# Mutations in an antibody Fv designed against a PTS EIIB type-2 domain-containing protein

The target is a PTS EIIB type-2 domain-containing protein from Paenibacillus.

Target sequence: MRKIIVVCNSGLGTSIMIRMNVEALLKEFGLKAWVEHTDVTSMEAHDADLIIGSSYILDSLDSISGIEMIGLEDLIDRQYLKKMLTESTTFQLWVG

Starting Fv, numbered sequentially along each chain: VH: EVQLVQSGAEVKKPGESLKISCKGSGYDFTRFYIGWVRQMPGKGLEWMGIIYPGNSKTRYSPSFQGQVTISADKSISTAYLQWSSLKASDTAMYYCAREPDPHIKIFFYAYWGQGTLVTVSS VL: QSVLTQPPSVSGAPGQRVTISCTGSSSNIGARELVHWYQQLPGTAPKLLIYGYKLRPSGVPDRFSGSKSGTSASLAITGLQSEDEADYYCQSFDRKLSTEVFGGGTKLTVL

Backbone model:
């Protein structure tokens, strides 16, 4: 099962917006995946295929995993997120 | 054009220090991870570690932790690999390499420097 | 003692198909970690050949292809040409070691 983790550090409206935009784009591309959001302190416990969050949060992480991470500089714009997703290696593999 | 230009070949004796460089040009140096890869003569590629020049955070392979120092000077777009005391077994080609995208962090290397040959012998 | 195991050498005649294996474990390729491939021509730096186990960067011909199954990945080269003579390395991430890992490398000889 495909799994996307959205990493947020506050701003509940912002984290909800990112998750909703990801889910809308998955539907647009006809893809199914679990989308969860979590804070940075819990991320190690997740077995995710793709991690999405703000660039500032992701750049500050102490450990670097082999899981693809997408750092967003615009947290609200769905068209920007669509561009970032379609450039993702993991997402490209899902679309085929 | 994205380029990684490494410093020239070095001939050193055991016990000496060394700092080799990798200058990135044609892109925003602070936004891309730079990795270092060792290739001993006649051997394969070994991942040594990476740095994010924007905040200087590093991660080392367990085999190289404490053996080398990876650093960067973002004011001159340059990453460094440094030894405090060279051994003969450090004789190798050293490559720097850059990840493909400033926002999508996935650890494969799309751009490579030309390599720096380090020879350590008496 | 490479974490990812590749055959030391493979060979083929011009025009033929060869495959290069990359055998990992449940802590890397088997844990859904991606696999990348590099070509290193004699006396040169490595060059990205395949990323995400099957995706080709711009400029890499489609006679290079990749696949992944279970704990292993494979690079296939069809229409073998003399300029394909090189060393080939797979790369992945090992979750147990928390490190990027390369395969031991495979020398391809074109007969």
């Amino acid at each position: 099962m495909r799994k996307i983790i959205v990493v947020c550090n506050s701003g509940l409206g912002t984290s909800i917006m990112i998750r909703m935009n990801v889910e809308a784009l998955l539907k647009e591309f006809g893809l199914k995946a679990w989308v969860e959001h979590t804070d940075v302190t819990s991320m190690e416990a997740h077995d995710a295929d793709l991690i999405i969050g703000s660039s500032y949060i992701l750049d500050s992480l102490d450990s670097i995993s082999g899981i693809e991470m997408i750092g967003l500089e615009d947290l609200i714009d769905r068209q920007y997120l669509k561009k970032m997703l379609t450039e993702s290696t993991t997402f490209q593999l899902w679309v085929g | 054009e994205v380029q990684l230009v490494q410093s020239g070949a070095e001939v050193k004796k055991p016990g000496e220090s060394l700092k080799i460089s990798c200058k990135g040009s044609g892109y925003d140096f602070t936004r891309f991870y730079i990795g270092w890869v060792r290739q001993m003569p006649g051997k394969g590629l070994e991942w040594m570690g990476i740095i994010y020049p924007g905040n200087s955070k590093t991660r080392y392979s367990p085999s190289f932790q404490g053996q080398v120092t990876i650093s960067a000077d973002k004011s001159i777009s340059t990453a460094y690999l440094q030894w405090s005391s060279l051994k003969a077994s450090d004789t190798a080609m050293y490559y720097c390499a850059r990840e493909p995208d400033p926002h999508i962090k996935i650890f494969f290397y799309a751009y490579w420097g030309q390599g720096t040959l380090v020879t350590v012998s008496s | 003692q490479s974490v990812l195991t590749q055959p030391p050498s493979v060979s083929g005649a011009p025009g033929q198909r060869v495959t290069i294996s990359c055998t990992g474990s449940s802590s890397n390729i088997g844990a859904r970690e991606l696999v990348h491939w590099y070509q290193q021509l004699p006396g040169t730096a490595p060059k990205l050949l395949i990323y995400g186990y099957k995706l080709r960067p711009s400029g890499v011909p489609d006679r290079f292809s990749g696949s992944k199954s279970g704990t292993s990945a494979s690079l296939a080269i069809t229409g073998l040409q003399s300029e394909d003579e090189a060393d080939y390395y797979c790369q992945s991430f090992d979750r147990k070691l928390s490190t990027e890992v390369f395969g031991g490398g495979t020398k391809l000889t074109v007969l």

All structures and outcomes described here are computed predictions, not experimental measurements.

## Candidate 1

Once heavy-chain F108W and light-chain L34I are in the sequence, predicted affinity is lower than for the starting design, which remains the baseline. Both original residues graze target T89, and light-chain L34 also brushes target T90 and L93. The candidate cannot be placed confidently on the target, so neither the larger ring nor the altered branching can be singled out.

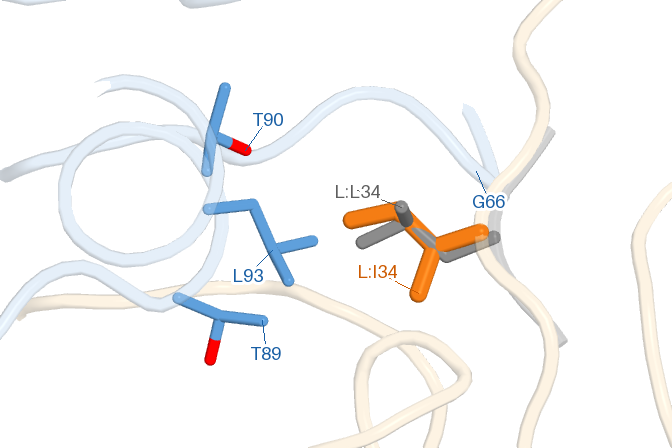
Light-chain L34I with target G66, T89, T90 and L93, showing the old side chain in gray, the new one in orange and target residues in blue. Dashes in these pictures mark polar contacts in a single prediction; the text follows the consensus of the predictions, so the two can differ.

## Candidate 2

For binding to the target, heavy-chain R31H is predicted to be detrimental. In the baseline, this CDR-H1 arginine forms a salt bridge with target E73. The mutant has no reliable pose, but a shorter, mostly neutral histidine is probably a poorer partner for the carboxylate.

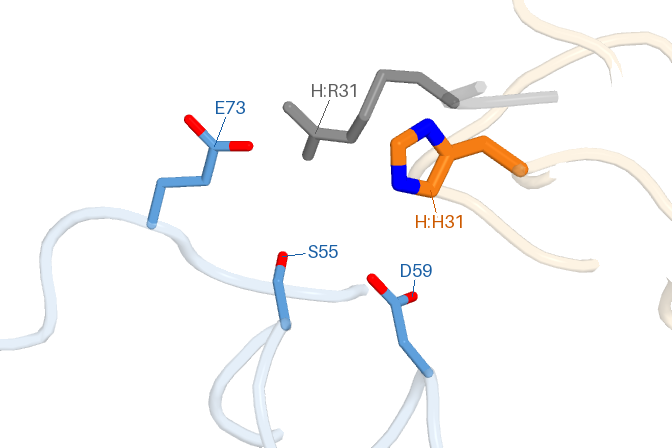
Heavy-chain R31H with target S55, D59 and E73.

## Candidate 3

The candidate carrying heavy-chain K105L is predicted to underperform the baseline. This CDR-H3 lysine rests against target M69, and their backbones share a hydrogen bond. Leucine could in principle keep both interactions, yet the pose becomes uncertain, suggesting that the positive charge matters.

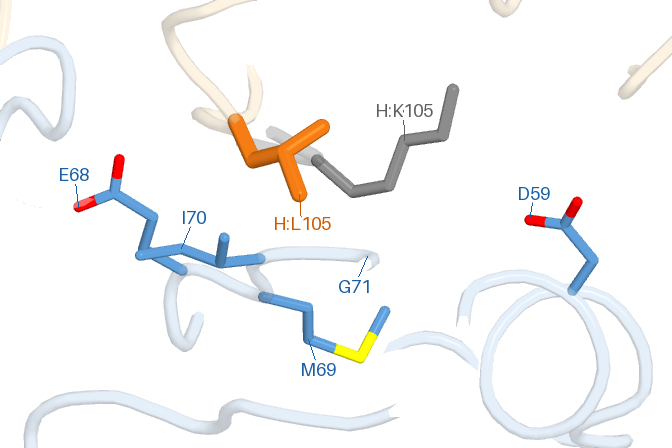
Heavy-chain K105L, superimposed on the baseline pose, with target D59, E68 and M69.

## Candidate 4

With heavy-chain H103Y in the sequence, predicted affinity is much higher. Tyrosine keeps the histidine's main-chain hydrogen bond with target G71 and its packing against target E73 and M84, while adding a hydrogen bond to E73. The longer, hydroxyl-bearing side chain appears to suit a site that offers both a nonpolar surface and a carboxylate. This candidate becomes the baseline.

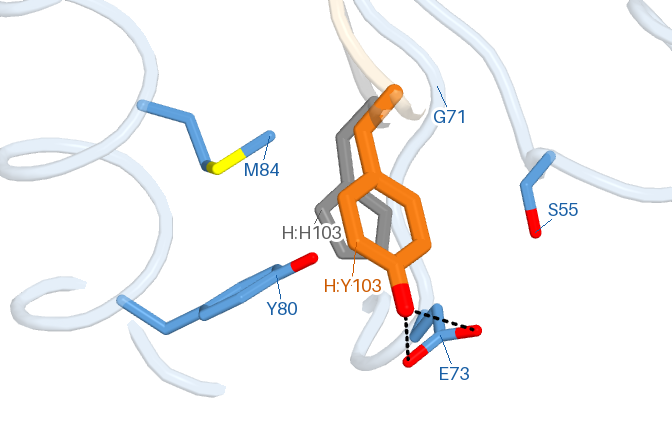
Heavy-chain H103Y with target G71, E73 and M84.

## Candidate 5

For binding, heavy-chain Y33F together with Y103H is predicted to be strongly detrimental. Reverting to histidine removes the hydrogen bond to target E73, and phenylalanine loses the tyrosine's faint contact with target L61. Heavy-chain I104 also stops packing against target I70, M84 and S88. Candidate 4 suggests that the reversion accounts for much of the loss.

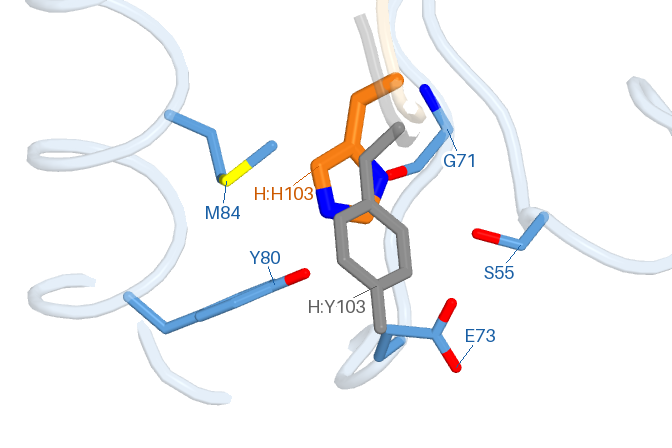
Heavy-chain Y103H with target G71, E73 and M84.

## Candidate 6

The set of heavy-chain Y103H with light-chain L34Q and G52I is predicted to fall far below the baseline. No dependable pose emerges. The tyrosine that bonds to target E73 is gone, and both light-chain mutations alter residues that only skim target T89 and L93. Isoleucine may fit poorly in place of glycine, but the effects cannot be separated.

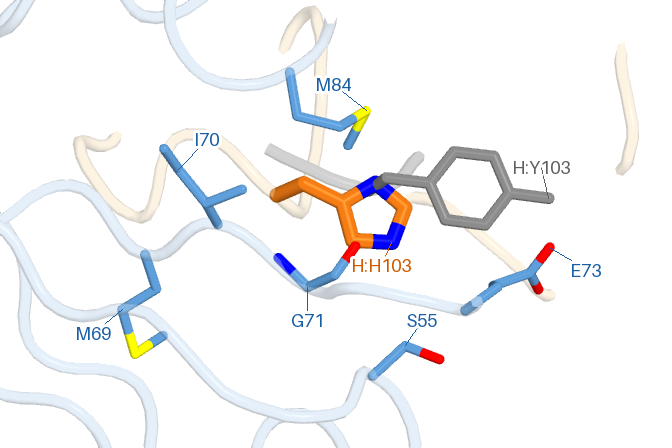
Heavy-chain Y103H, superimposed on the baseline pose, with target G71, E73 and M84.

## Candidate 7

Once heavy-chain R59L and F107N and light-chain Y51L are introduced, predicted affinity is much lower. In the baseline, heavy-chain R59 hydrogen-bonds to the target S63 backbone, heavy-chain F107 covers target S63, I64 and S65, and light-chain Y51 meets target T89. The candidate's placement is uncertain, and the loss of aromatic surface and of a hydrogen-bond donor may both contribute.

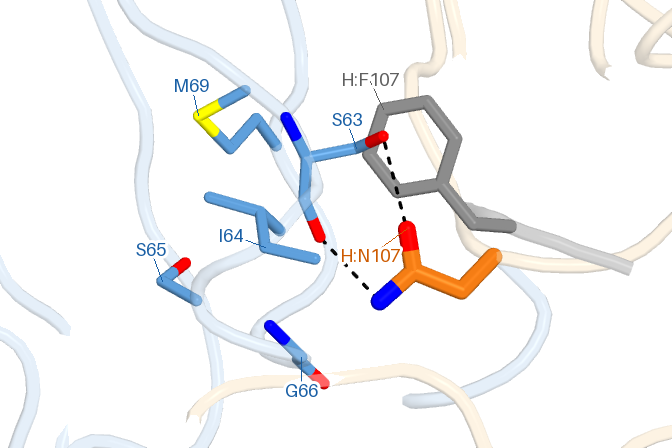
Heavy-chain F107N with target S63, I64 and S65.

## Candidate 8

For binding to the target, heavy-chain K105M is predicted to be strongly detrimental. Methionine approximates the flexible lysine chain that lies against target M69, but it yields no trustworthy pose. Together with the leucine of candidate 3, this suggests that nonpolar packing without charge is insufficient here.

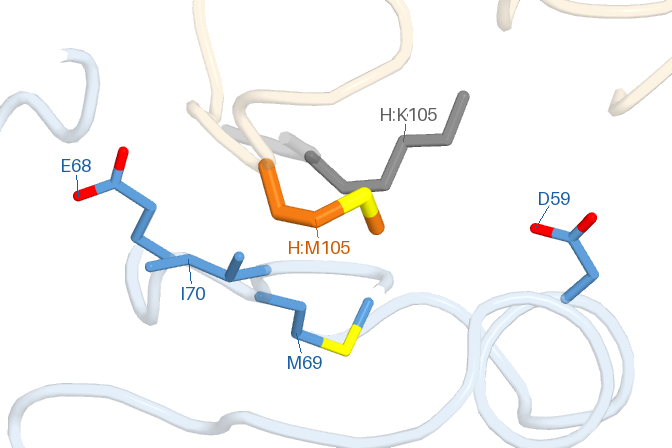
Heavy-chain K105M, superimposed on the baseline pose, with target D59, E68 and M69.

## Candidate 9

Heavy-chain R59V is predicted to underperform the baseline. The arginine's hydrogen bond to the target S63 backbone gives way to a marginal contact with target D62. Heavy-chain K57 gains packing against target D62, as does heavy-chain F107 against target M69, but this apparently cannot make up for valine's short reach and lack of a side-chain donor.

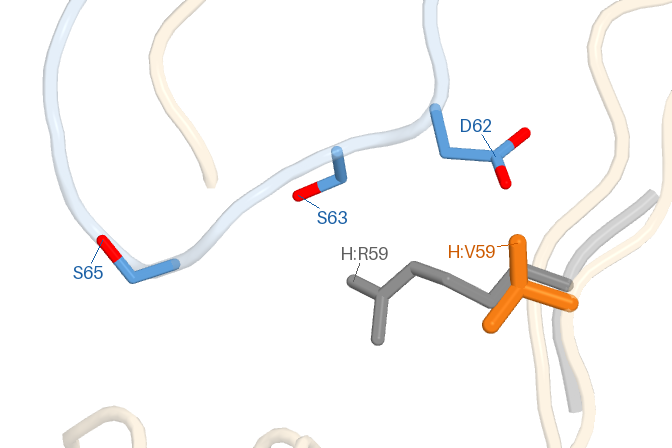
Heavy-chain R59V with target D62, S63 and S65.

## Candidate 10

With heavy-chain Y103H and F107Y in place, expected affinity is much lower. The first mutation removes the tyrosine bonded to target E73, and the second adds a hydroxyl to the ring lying over target S63, I64 and S65. The new contacts are uncertain, and the reversion alone could explain the drop, so little can be concluded about F107Y.

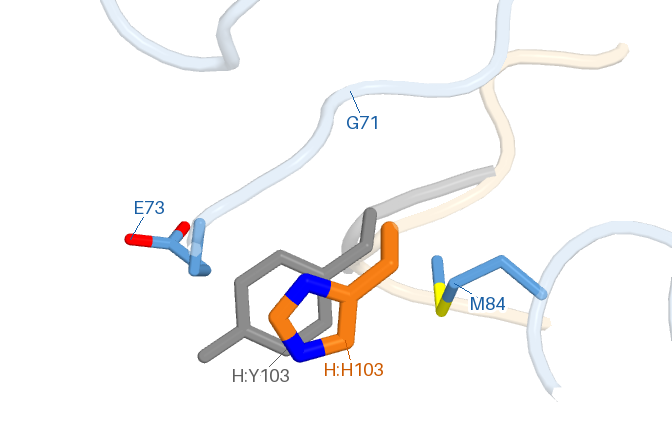
Heavy-chain Y103H with target G71, E73 and M84.

## Candidate 11

For binding, the pair heavy-chain K57S and Y103D is predicted to be strongly detrimental. The complex cannot be modelled with confidence. Serine is probably too short to keep the lysine's hydrogen bond to the target S60 backbone. Aspartate gives up the ring that contacts target M84 and would bring a negative charge close to target E73.

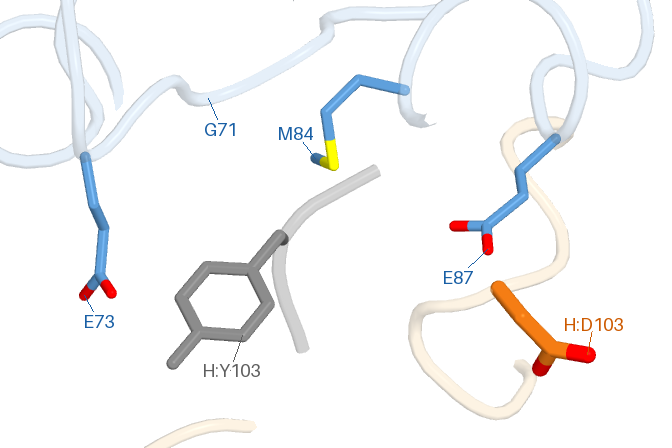
Heavy-chain Y103D, superimposed on the baseline pose, with target E73, M84 and E87.

## Candidate 12

The set of heavy-chain K105R and I106L with light-chain L34H is predicted to outperform the baseline. Arginine no longer packs against target M69 as lysine does, but it keeps their backbone hydrogen bond and gains a salt bridge with target D59. Leucine preserves the isoleucine's contacts with target E68 and T89. Histidine turns a glancing contact into packing and a hydrogen bond with target T90. Either new polar interaction could underlie the gain, though neither is tested alone. All three mutations enter the baseline.

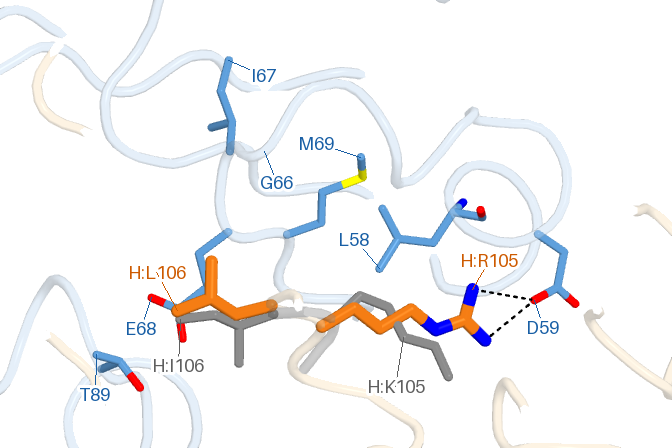
Heavy-chain K105R and I106L with target D59, E68, M69 and T89.

## Candidate 13

Once heavy-chain G54L and T58I are in the sequence, predicted affinity is higher. Neither original CDR-H2 residue contacts the target consistently; leucine now just reaches target D59, while isoleucine makes no lasting contact. Heavy-chain K57 gains a hydrogen bond to the target L61 backbone, and light-chain F93 loses contact with target I64. These changes do not clearly explain the gain, although the loop may settle differently. Both mutations are carried forward.

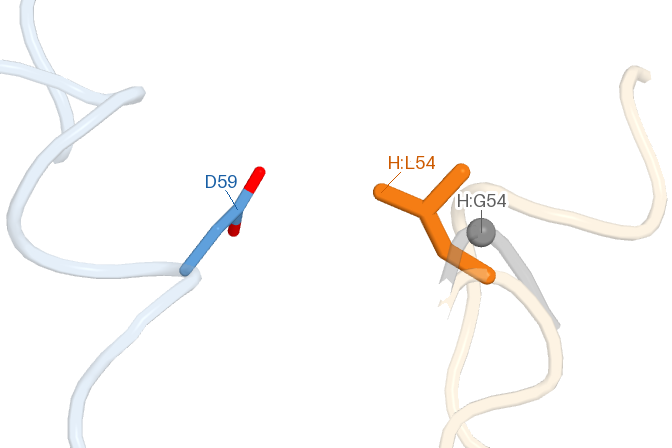
Heavy-chain G54L with target D59.

## Candidate 14

For binding to the target, combining heavy-chain D101S and Y103H with light-chain E33Y is predicted to be neutral. Serine hydrogen-bonds to target E87, where aspartate has no stable contact. Light-chain Y33 keeps the contact with target G66 and adds packing and a hydrogen bond to the target S65 backbone. Histidine loses the tyrosine's packing against target S55 and M84, but here retains a hydrogen bond to target E73.

Among other shifts, heavy-chain R31 moves its salt bridge from target D59 to E73, and heavy-chain N55 replaces Y52 in bonding to target D59. Gains and losses plausibly cancel, and the baseline is kept.

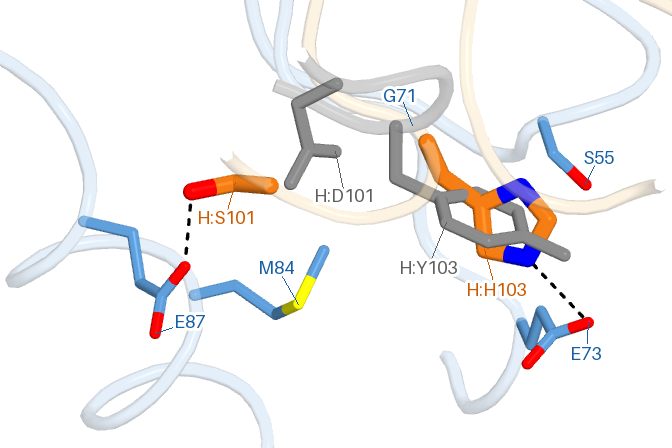
Heavy-chain Y103H and D101S with target E73, M84 and E87.

## Candidate 15

The candidate carrying heavy-chain K57V with light-chain Y53K and F93T is predicted to underperform the baseline by a wide margin. Valine cannot reproduce the lysine's hydrogen bond to the target L61 backbone. The light-chain mutations remove rings that rest on target L93 and on target S65 and G66, respectively. With no reliable pose, any of these losses could be responsible.

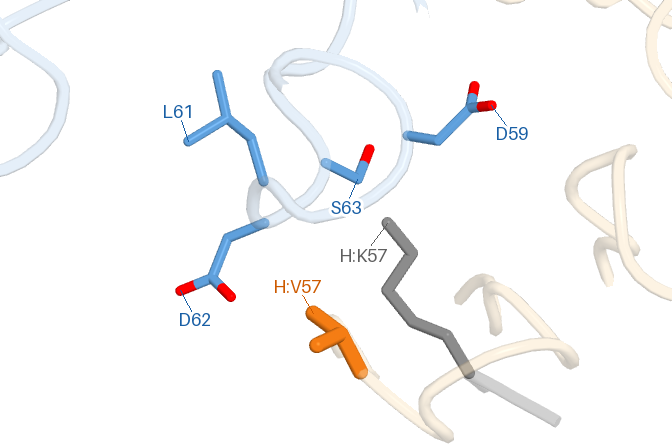
Heavy-chain K57V with target D59, L61 and D62.

## Candidate 16

With heavy-chain L54I in the sequence, predicted affinity is essentially unchanged. The faint contact with target D59 disappears, as does the packing of heavy-chain Y33 against target I64 and of heavy-chain K57 against target D62. This peripheral position seems to tolerate either isomer, and leucine stays in the baseline.

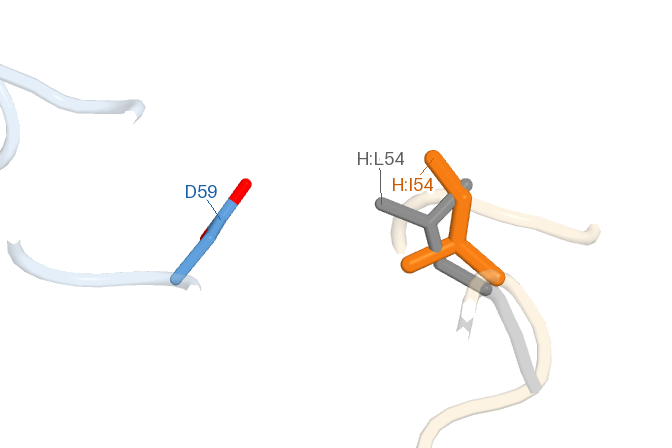
Heavy-chain L54I with target D59.

## Candidate 17

For binding, heavy-chain K57R is predicted to be neutral. Arginine keeps the hydrogen bond to the target L61 backbone and exchanges packing against target D62 for a bond to the target D59 backbone. Nearby gains, including a salt bridge between heavy-chain R59 and target D62, bring no evident advantage. Either long, basic side chain appears adequate, and lysine is retained.

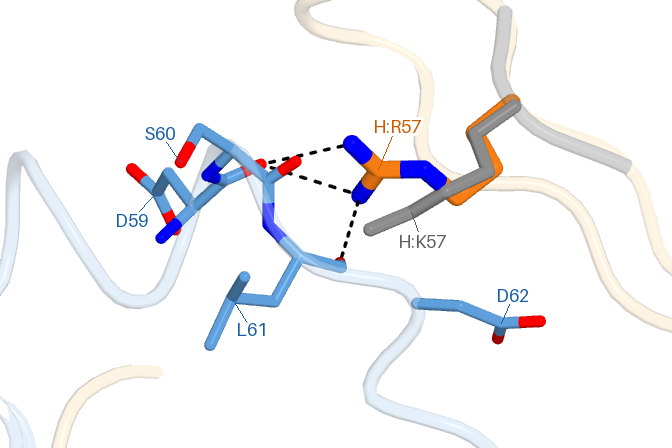
Heavy-chain K57R with target D59, L61 and D62.

## Final design and interface preferences

The best design is candidate 13, predicted to bind far better than the starting Fv. It carries heavy-chain G54L, T58I, H103Y, K105R and I106L with light-chain L34H, and its interface is modelled with confidence.

Final Fv: VH: EVQLVQSGAEVKKPGESLKISCKGSGYDFTRFYIGWVRQMPGKGLEWMGIIYPLNSKIRYSPSFQGQVTISADKSISTAYLQWSSLKASDTAMYYCAREPDPYIRLFFYAYWGQGTLVTVSS VL: QSVLTQPPSVSGAPGQRVTISCTGSSSNIGAREHVHWYQQLPGTAPKLLIYGYKLRPSGVPDRFSGSKSGTSASLAITGLQSEDEADYYCQSFDRKLSTEVFGGGTKLTVL

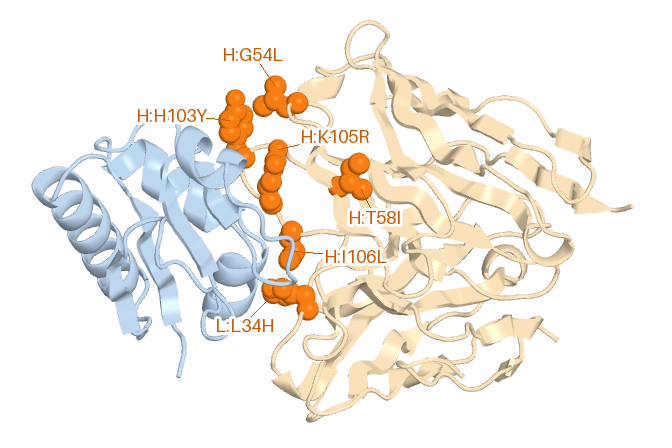
The final complex, with the target in pale blue, the binder in pale orange and side chains that differ from the start as orange spheres.

The predictions favor a CDR-H3 that pairs its backbone with target strand residues M69 and G71. Heavy-chain position 103 does best with tyrosine, which packs against target M84 and hydrogen-bonds to target E73. Heavy-chain position 105 favors a long, positive side chain, with arginine reaching target D59. Nonpolar heavy-chain I104, L106 and F107 supply the surrounding packing.

Beside this loop, the favored designs keep basic residues at heavy-chain positions 31, 57 and 59, facing the target's carboxylates and exposed backbone. Light-chain Y51, Y53 and F93 provide aromatic contacts with target T89, L93 and the S65–G66 loop, respectively, and light-chain H34 bonds to target T90. These light-chain positions are tested only in combination, so their individual value is less certain.

The predictions disfavor uncharged replacements at heavy-chain positions 31, 59 and 105, as well as combinations that shorten heavy-chain K57, remove interfacial rings or place an acidic side chain beside target E73.